# Side-chain replacements in an antibody Fv modelled against a LuxR family regulator

The target was a LuxR family transcriptional regulator from Pseudomonadota, possibly a single domain of it.

Target sequence: MKWLSSTLVAISLALAGPAYSEPIGHSGLIGKWAVDVSRLPIPAEVRPKSVSVTFAEAEGGRLFTRVEVVDPNGAVLYAESVAELNGTPVVVKGNLEADTAAVSMPAPGVLVMQLSRAGVPGSTRIYTVAADRKSMTETAANFGEDGRPVMRTHQFSRVQ

Starting design: VH: EVQLVESGGGLVQPGGSLRLSCAASGFTVKDYWMTWVRQAPGKGLEWIGYILPNSDIAYYASWAKSRSTISRDTSKNTVYLQMGSLRAEDMAVYYCARLEIYGSARIDAWGQGTTVTVSS VL: AIRMTQSPSSFSASTGDRVTITCQASESIENDLSWYQQKPGKAPKLLIYYADRLRSGVPSRFSGSGSGTDFTLTISSLQPEDFATYYCAQGYGYFFASIVFGGGTKVEIK

Predicted starting complex, target first:
């Protein structure tokens, strides 16, 4: 669905210049965040020991993102990227679902991430940091086979 | 057209092993979650395990993990199930299947199945 | 572990009947439920995913409803080709997937 990218949206991407983006360090996003895996609706034999997301500053005002999943046997699955906040696609390293990501920060404490794999659209992930900077909601948006939207949320707590 | 064709079933003895193949066409197996499901005669469907896209990492139901291996050969577009220490309760039709995880995890394509018979 | 309980295990019905099949999860699975149809000697076929989303090509007489722990498959007017066994399955996907099948419901010709 190539035209899924909003029908009528005037979007200013963050980081086209200093006036259009807030410094990453002041966003409340930076740090390590974890899901309470005991609340995931999955059987213990496939339940990860941990699911975490790390956001960090990289050179040039870019965002480092690492998703890390420790599986039930202790093996580590991950996805890493370093991206400008202007929606420019970058390579995702690792062995999770995506090989490409683009990110923007349209508001303080809000990160929008678009994923894809092998040229096929993946989920849109929206990270929203709570006002107290201790919790973060990930909203994952996808489409079903019928083109109807499907949305799911996960709650993260700050670890660092 | 998406197709999955299992092979390698047949008669095995208790304590023996099986190695099933699943040849895929119409899509690339390395890009998908691939799973195995079995069905004993007159019984329901039972999940065995799956293998992740773009990796050799596989996960199994607790009853299967000590004696099962799921693997993939991307050059042949083929997925395999190996299972050892077979018992009478392992007699079943074995299905290869493709998982889709967006919107919920579900099996969106099934092979025709291959039958494994465990003799006494 | 999540267990899926289907009821009834079997029943007889006539062409034209409204058929209702129930699936219950041992704990909340939100909307992570799919329904499959299996005819004798054939592989299963996906009918419904995400509790109520009809797969492309599946007749509109099939519908799914429910969320959380209680789910229903309805066939509004049973057709001759609908005599089959129906399975529900819990299916979660995030970074890992899980599939847990119910025991099945056999719909027989009366």
């Amino acid at each position: 669905m190539k035209w899924l990218s909003s029908t009528l949206v005037a979007i200013s991407l963050a980081l086209a210049g200093p006036a259009y983006s807030e410094p990453i360090g002041h966003s409340g996003l930076i740090g390590k965040w974890a899901v309470d895996v005991s609340r995931l609706p999955i059987p213990a034999e496939v339940r990860p020991k941990s699911v975490s997301v790390t956001f960090a500053e990289a050179e040039g005002g870019r965002l480092f993102t690492r998703v890390e999943v420790v599986d039930p046997n202790g093996a580590v699955l991950y996805a890493e990227s370093v991206a400008e906040l202007n929606g420019t696609p970058v390579v995702v390293k690792g062995n999770l679902e995506a090989d490409t990501a683009a990110v923007s920060m349209p508001a303080p404490g809000v990160l929008v991430m678009q994923l894809s794999r092998a040229g096929v659209p993946g989920s849109t992930r929206i990270y929203t940091v709570a006002a107290d900077r201790k919790s973060m909601t990930e909203t994952a948006a996808n489409f079903g086979e019928d083109g109807r939207p499907v949305m799911r949320t996960h709650q993260f707590s700050r670890v660092q | 057209e998406v197709q999955l064709v299992e092979s390698g079933g047949g008669l095995v003895q208790p304590g023996g092993s099986l190695r099933l193949s699943c040849a895929a066409s119409g899509f690339t197996v390395k890009d998908y979650w691939m799973t195995w499901v079995r069905q004993a005669p007159g019984k329901g469907l039972e999940w065995i395990g799956y293998i992740l896209p773009n990796s050799d990492i596989a996960y199994y139901a607790s009853w299967a993990k000590s004696r099962s291996t799921i693997s993939r050969d991307t050059s042949k577009n083929t997925v395999y199930l190996q299972m050892g220490s077979l018992r009478a309760e392992d007699m079943a039709v074995y299905y290869c299947a493709r998982l889709e995880i967006y919107g919920s995890a579900r099996i969106d394509a099934w092979g025709q199945g291959t039958t494994v018979t465990v003799s006494s | 572990a999540i267990r899926m309980t289907q009821s009834p295990s079997s029943f007889s019905a006539s062409t034209g009947d409204r058929v209702t099949i129930t699936c219950q999860a041992s704990e909340s699975i939100e909307n992570d439920l799919s329904w499959y149809q299996q005819k004798p000697g054939k592989a299963p076929k996906l009918l419904i995913y995400y509790a109520d989303r009809l797969r492309s090509g599946v007749p509109s007489r099939f519908s799914g409803s429910g969320s959380g722990t209680d789910f229903t498959l309805t066939i509004s007017s049973l057709q001759p080709e609908d005599f089959a066994t129906y399975y529900c399955a819990q299916g979660y996907g995030y970074f890992f997937a899980s599939i847990v099948f119910g025991g099945g419901t056999k719909v027989e010709i009366k």

Every structure here was modelled, and every effect on binding came from calculation rather than experiment. Antibody residues are marked heavy or light and numbered sequentially along each chain.

In the starting model, CDR-L3 made much of the contact. Light Tyr92 rested on the target's Pro41 and Ile42, light Tyr94 reached target Glu138 and His154, and light Phe95 and Phe96 covered a largely hydrophobic surface around target Val69. Light Glu30 and Asp32 formed salt bridges with target Arg152. From CDR-H3, heavy Tyr102 reached target Glu97 and Asn142.

Each candidate was made from, and compared with, the best design up to that point, called the parent sequence.

## Light Ser98 to Pro

Replacing light Ser98 with Pro weakened predicted binding. This CDR-L3 serine had rested against target Pro43, whereas proline met target Val46, and light Tyr94 lost its hold on target Glu138. Proline restricts the backbone, so it may have distorted the loop. Serine stayed.

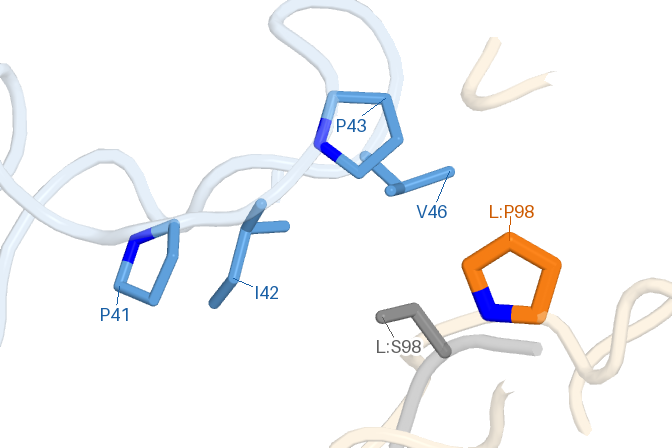
Light Ser98 to Pro near target Pro41, Ile42, Pro43 and Val46, with the old side chain gray, the new one orange and target residues blue. Each close-up shows one of several predicted models, with close polar atoms joined by dashes; the text follows the consensus of the predictions, so the two can differ.

## Light Tyr92 to Asp

Light Tyr92 to Asp was strongly disfavored by the calculation. Tyrosine had covered target Pro41 and Ile42 while hydrogen bonding to target His154; with aspartate, the complex could not be modelled reliably. A short, charged side chain probably suited that nonpolar loop poorly.

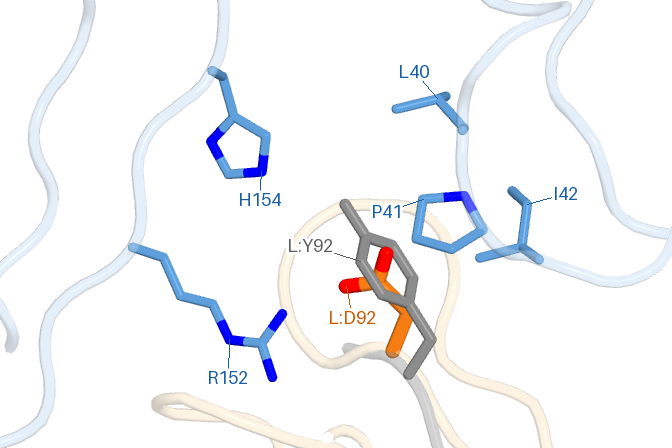
Light Tyr92 to Asp, with target Leu40, Pro41, Ile42, Arg152 and His154.

## Light Tyr94 to Gly

With light Tyr94 changed to Gly, predicted binding was much weaker. The ring had lain against target Glu138 and His154, with a hydrogen bond to the glutamate. No dependable placement emerged without it. Glycine removes the side chain and loosens the backbone, and either could have mattered.

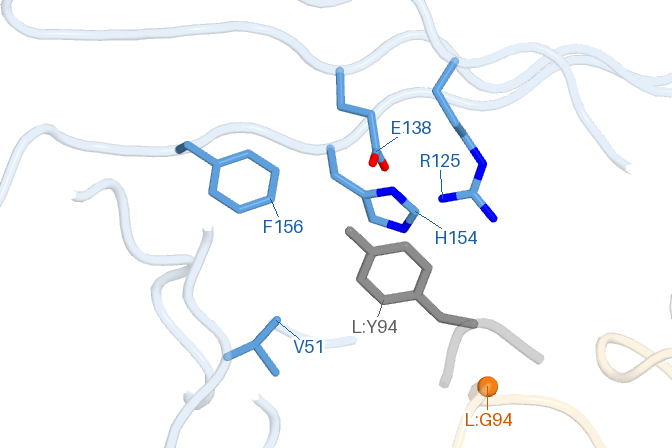
Light Tyr94 to Gly, with target Val51, Arg125, Glu138, His154 and Phe156.

## Heavy Tyr102 to Asn

The calculation strongly disfavored heavy Tyr102 to Asn. Tyrosine had hydrogen bonded to target Glu97 and leaned on target Asn142, but asparagine only grazed them. Light Phe95 also lost target Val51. Polarity alone was apparently no substitute for a ring's reach and surface.

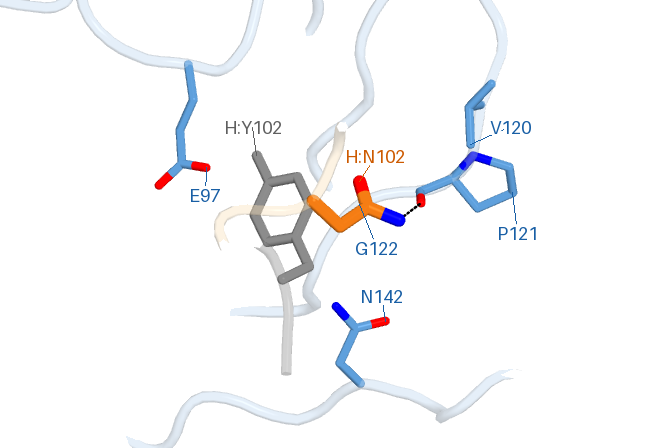
Heavy Tyr102 to Asn near target Glu97, Pro121 and Asn142, with the old binder laid onto the new pose.

## Heavy Gly103 to Lys, light Tyr50 to Trp and light Tyr92 to Leu

Together, heavy Gly103 to Lys, light Tyr50 to Trp and light Tyr92 to Leu made predicted binding far weaker. Heavy Gly103 had skimmed target Val150, and light Tyr50 had pressed against it. The candidate's placement was uncertain. Leucine could not supply tyrosine's hydrogen bond to target His154, and the bulkier lysine and tryptophan might have crowded each other, but no single replacement could be blamed.

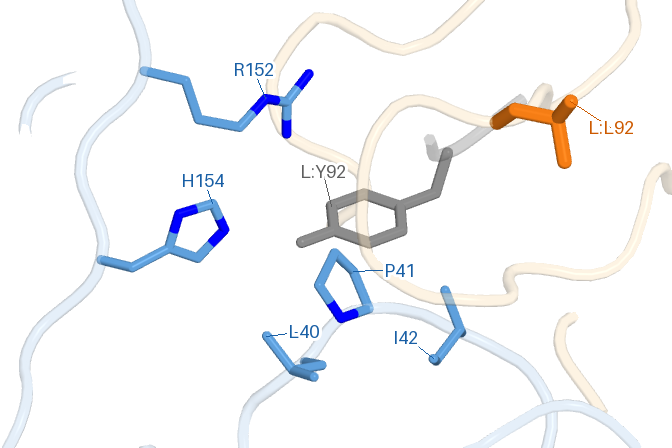
Light Tyr92 to Leu near target Pro41, Ile42 and His154, with the candidate laid onto the parent's pose.

## Heavy Leu52 to Asp, heavy Tyr102 to Leu and light Phe96 to Leu

A candidate combining heavy Leu52 to Asp, heavy Tyr102 to Leu and light Phe96 to Leu was heavily disfavored by the calculation. It gave no trustworthy complex. It put a charge where heavy Leu52 had brushed target Leu77, removed the hydroxyl bonded to target Glu97, and shrank a ring that had spanned target Val46, Pro48, Val69 and their neighbors. Any of these could have contributed.

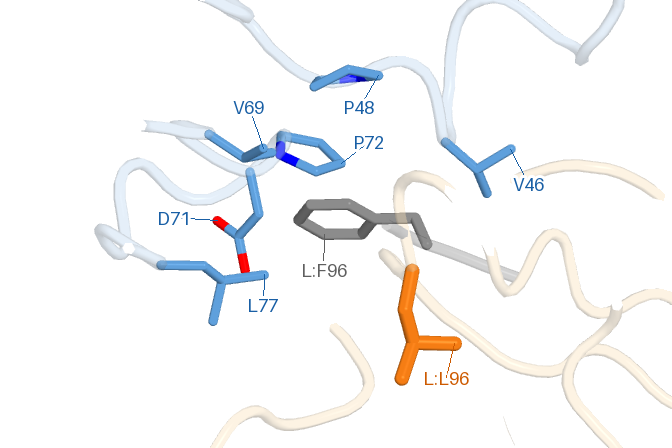
Light Phe96 to Leu, with target Val46, Pro48, Val69, Asp71, Pro72 and Leu77.

## Heavy Ile57 to Met, light Tyr49 to Arg and light Tyr94 to His

Predicted binding weakened when heavy Ile57 to Met, light Tyr49 to Arg and light Tyr94 to His were combined. Methionine kept the contact with target Leu77, and arginine exchanged a hydrogen bond to the backbone of target Glu145 for a salt bridge with that residue. Histidine, however, made no lasting target contact. The antibody shifted, and light Asp32 lost target Arg152. The new salt bridge apparently did not offset the losses.

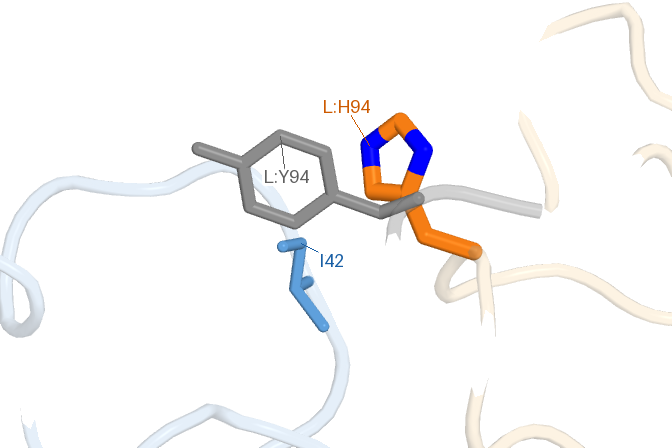
Light Tyr94 to His near target Ile42, with the old binder laid onto the new pose.

## Heavy Pro53 to Ser

Heavy Pro53 to Ser left predicted binding much weaker. This CDR-H2 proline had sat against target Arg117, and the serine candidate could not be placed with confidence. That contact hardly explains so large an effect; proline may also have held the loop in shape.

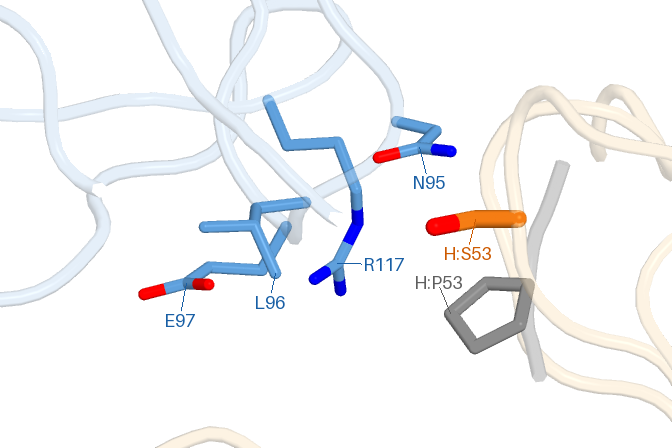
Heavy Pro53 to Ser, with target Asn95, Leu96, Glu97 and Arg117.

## Heavy Tyr102 to Trp

Heavy Tyr102 to Trp strengthened predicted binding. Tryptophan kept a hydrogen bond to target Glu97 and, in place of the contact with target Asn142, spread over target Glu97, Ser116, Pro121 and Gly122. Light Tyr49 also gained a hydrogen bond to target Asp146. Set beside the asparagine result, this suggested that the site suited a broad ring carrying a hydrogen-bond donor. The candidate became the parent sequence.

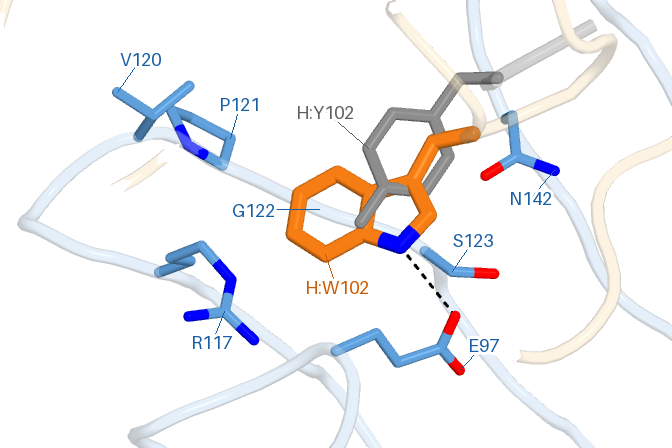
Heavy Tyr102 to Trp, with target Glu97, Arg117, Pro121, Gly122 and Asn142.

## Heavy Asn54 to Ser, light Tyr49 to Leu and light Phe95 to Leu

The combination of heavy Asn54 to Ser, light Tyr49 to Leu and light Phe95 to Leu was disfavored by the calculation. Heavy position 54 was marginal before and after. Light Leu49 touched target Glu145 but lacked tyrosine's hydrogen bonds to that loop. Light Leu95 left the patch around target Val51, Val67 and Val69 for target Leu4 and Leu77. Either lost ring could account for the decline, and the parent sequence stood.

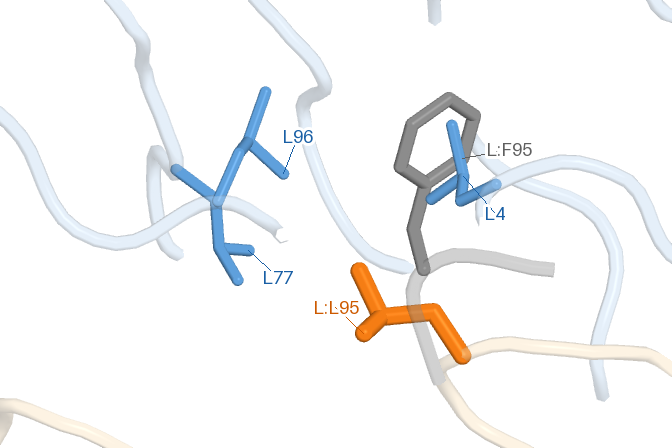
Light Phe95 to Leu near target Leu4, Leu77 and Leu96, with the old binder laid onto the new pose.

## Light Tyr92 to His

Changing light Tyr92 to His gave weaker predicted binding. Histidine still lay on target Pro41 and Ile42, but lost target Leu40 and the hydrogen bond to target His154. The smaller ring seemed to do only part of tyrosine's job.

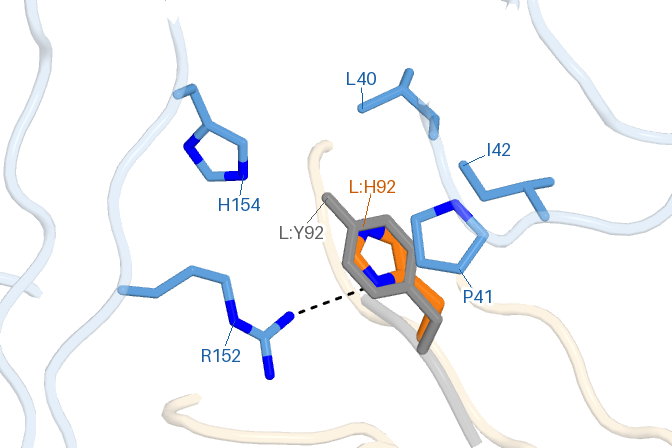
Light Tyr92 to His, with target Leu40, Pro41, Ile42, Arg152 and His154.

## Light Asp32 to Arg

For light Asp32 to Arg, predicted binding fell sharply. The CDR-L1 aspartate had formed a salt bridge with target Arg152, and no reliable complex emerged after the charge reversal. Repulsion between the arginines was a likely cause, perhaps compounded by bulk.

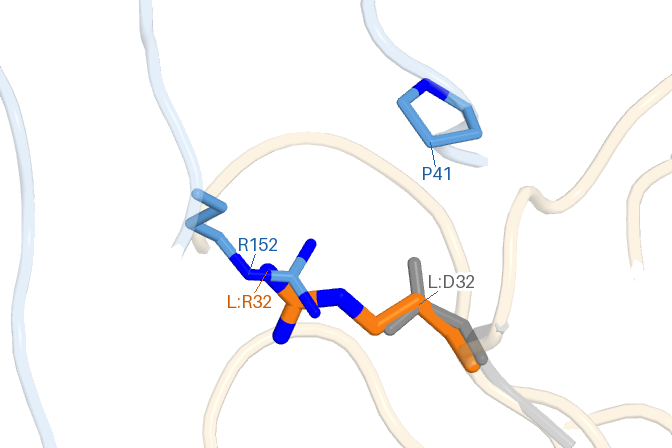
Light Asp32 to Arg near target Pro41 and Arg152, with the candidate laid onto the parent's pose.

## Light Tyr92 to Gly

The calculation strongly disfavored light Tyr92 to Gly. Glycine kept none of tyrosine's contacts, and light Ile2 also came away from target Pro41. A new salt bridge between heavy Glu100 and target Arg117 did not compensate. Since histidine had cost less than aspartate or glycine, an aromatic ring appeared important here.

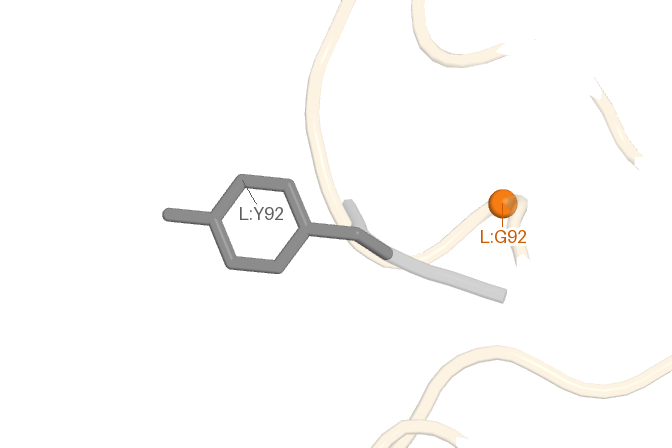
Light Tyr92 to Gly, with the old binder laid onto the new pose and no target residue close enough to draw.

## Heavy Arg106 to Tyr, light Tyr94 to Trp and light Phe95 to Tyr

Heavy Arg106 to Tyr, light Tyr94 to Trp and light Phe95 to Tyr were jointly favored by the calculation. Heavy Arg106 had made no stable target contact, and tyrosine only brushed target Glu145. Light Trp94 kept the hydrogen bond to target Glu138 and the contact with target His154, while extending to target Val35, Val51 and Phe156. Light Tyr95 retained most of phenylalanine's packing and added hydrogen bonds to target Arg125, Tyr127 and Glu138.

Rings with polar groups plausibly suited these strands, where hydrophobic and charged side chains lie close together, although no replacement was tested alone. All three entered the parent sequence.

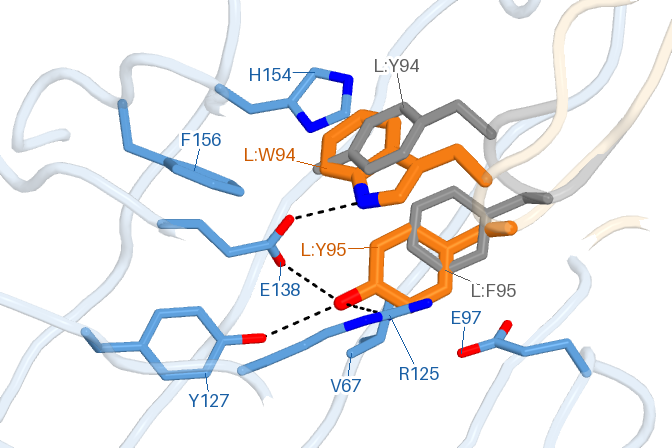
Light Phe95 to Tyr and light Tyr94 to Trp, with target Val67, Arg125, Tyr127, Glu138, His154 and Phe156.

## Heavy Gly103 to Asn

Predicted binding grew stronger with heavy Gly103 to Asn. Glycine had offered a backbone hydrogen bond to target Arg152. Asparagine preserved it, lay against target Ala140 and Arg152, and hydrogen bonded to target Ser123 and Asn142. A compact amide apparently filled unused space beside polar partners, even though light Glu30 lost its salt bridge to target Arg152. This replacement was carried forward.

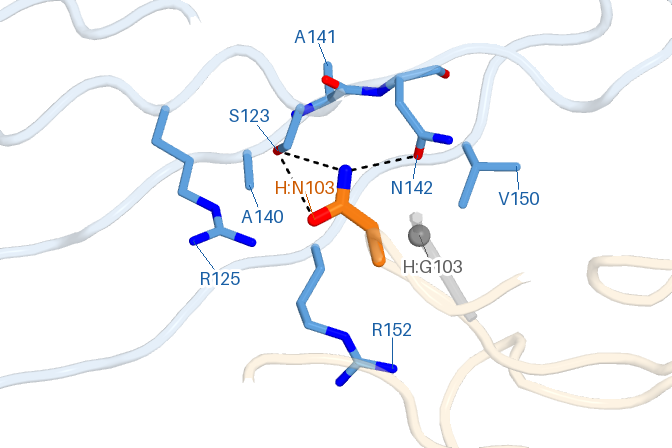
Heavy Gly103 to Asn, with target Ser123, Ala140, Asn142 and Arg152.

## Heavy Ser104 to Thr

Heavy Ser104 to Thr left predicted binding about the same. Threonine, with its extra methyl group, sat more firmly on target Val150, but light Gly93 lost a backbone hydrogen bond to target Arg152. The effects may have cancelled, and serine was retained.

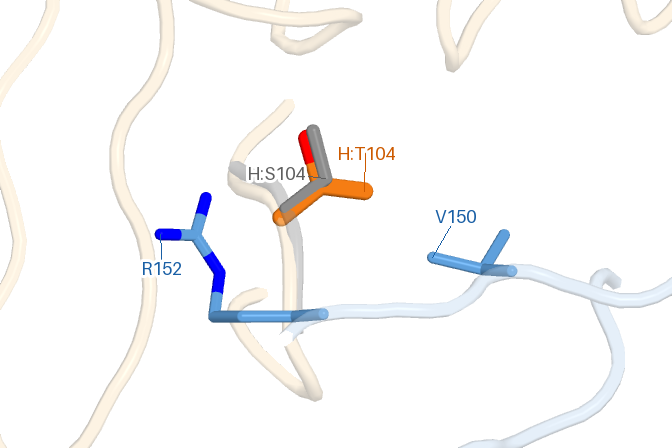
Heavy Ser104 to Thr, with target Val150 and Arg152.

## Heavy Asp31 to Asn

The calculation was essentially indifferent to heavy Asp31 to Asn. Both CDR-H1 residues touched target Ala118. Asparagine added a backbone hydrogen bond to target Arg117, while light Tyr49 lost its bond to target Asp146. The charge seemed to matter little, and the parent sequence was unchanged.

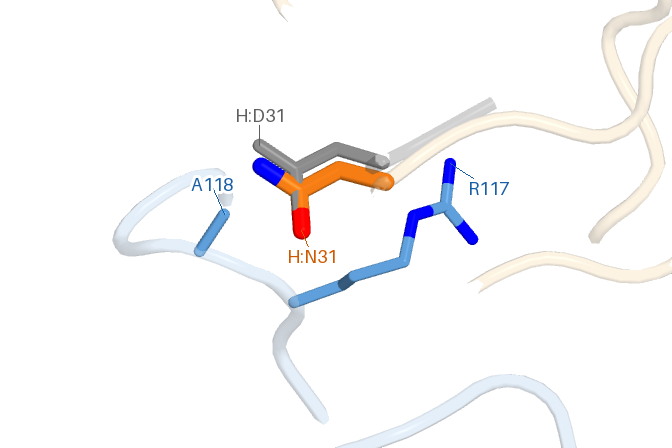
Heavy Asp31 to Asn, with target Arg117 and Ala118.

## The resulting design

The best design carried heavy Trp102, Asn103 and Tyr106 with light Trp94 and Tyr95. Its predicted binding was far stronger than that of the starting design, and its interface was modelled with confidence.

Final sequence: VH: EVQLVESGGGLVQPGGSLRLSCAASGFTVKDYWMTWVRQAPGKGLEWIGYILPNSDIAYYASWAKSRSTISRDTSKNTVYLQMGSLRAEDMAVYYCARLEIWNSAYIDAWGQGTTVTVSS VL: AIRMTQSPSSFSASTGDRVTITCQASESIENDLSWYQQKPGKAPKLLIYYADRLRSGVPSRFSGSGSGTDFTLTISSLQPEDFATYYCAQGYGWYFASIVFGGGTKVEIK

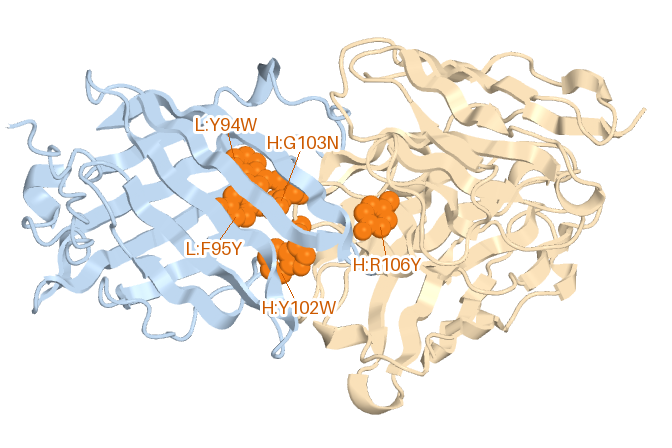
The whole final complex, with the target pale blue, the binder pale orange and side chains that differ from the start as orange spheres.

## What the target wants from a binder

The predictions favored an interface carried by CDR-L3 and CDR-H3, using aromatic side chains that both cover surface and hydrogen bond. Light position 92 did best with tyrosine, linking target Pro41 and Ile42 to His154. Light Trp94 and Tyr95, introduced alongside heavy Tyr106, suited the mixed surface around target Val51, Arg125 and Glu138. Heavy position 102 preferred tryptophan beside target Glu97, and heavy position 103 gained from a small amide near target Ser123 and Asn142.

The calculations also favored keeping heavy Pro53 and light Ser98 and, on weaker evidence from combined replacements, the rings of light Tyr49, Tyr50 and Phe96. Heavy positions 31 and 104 tolerated conservative changes. The predictions argued against shrinking the central aromatic side chains, putting aspartate against the target's Pro41 loop, or facing target Arg152 with a positive charge at light position 32.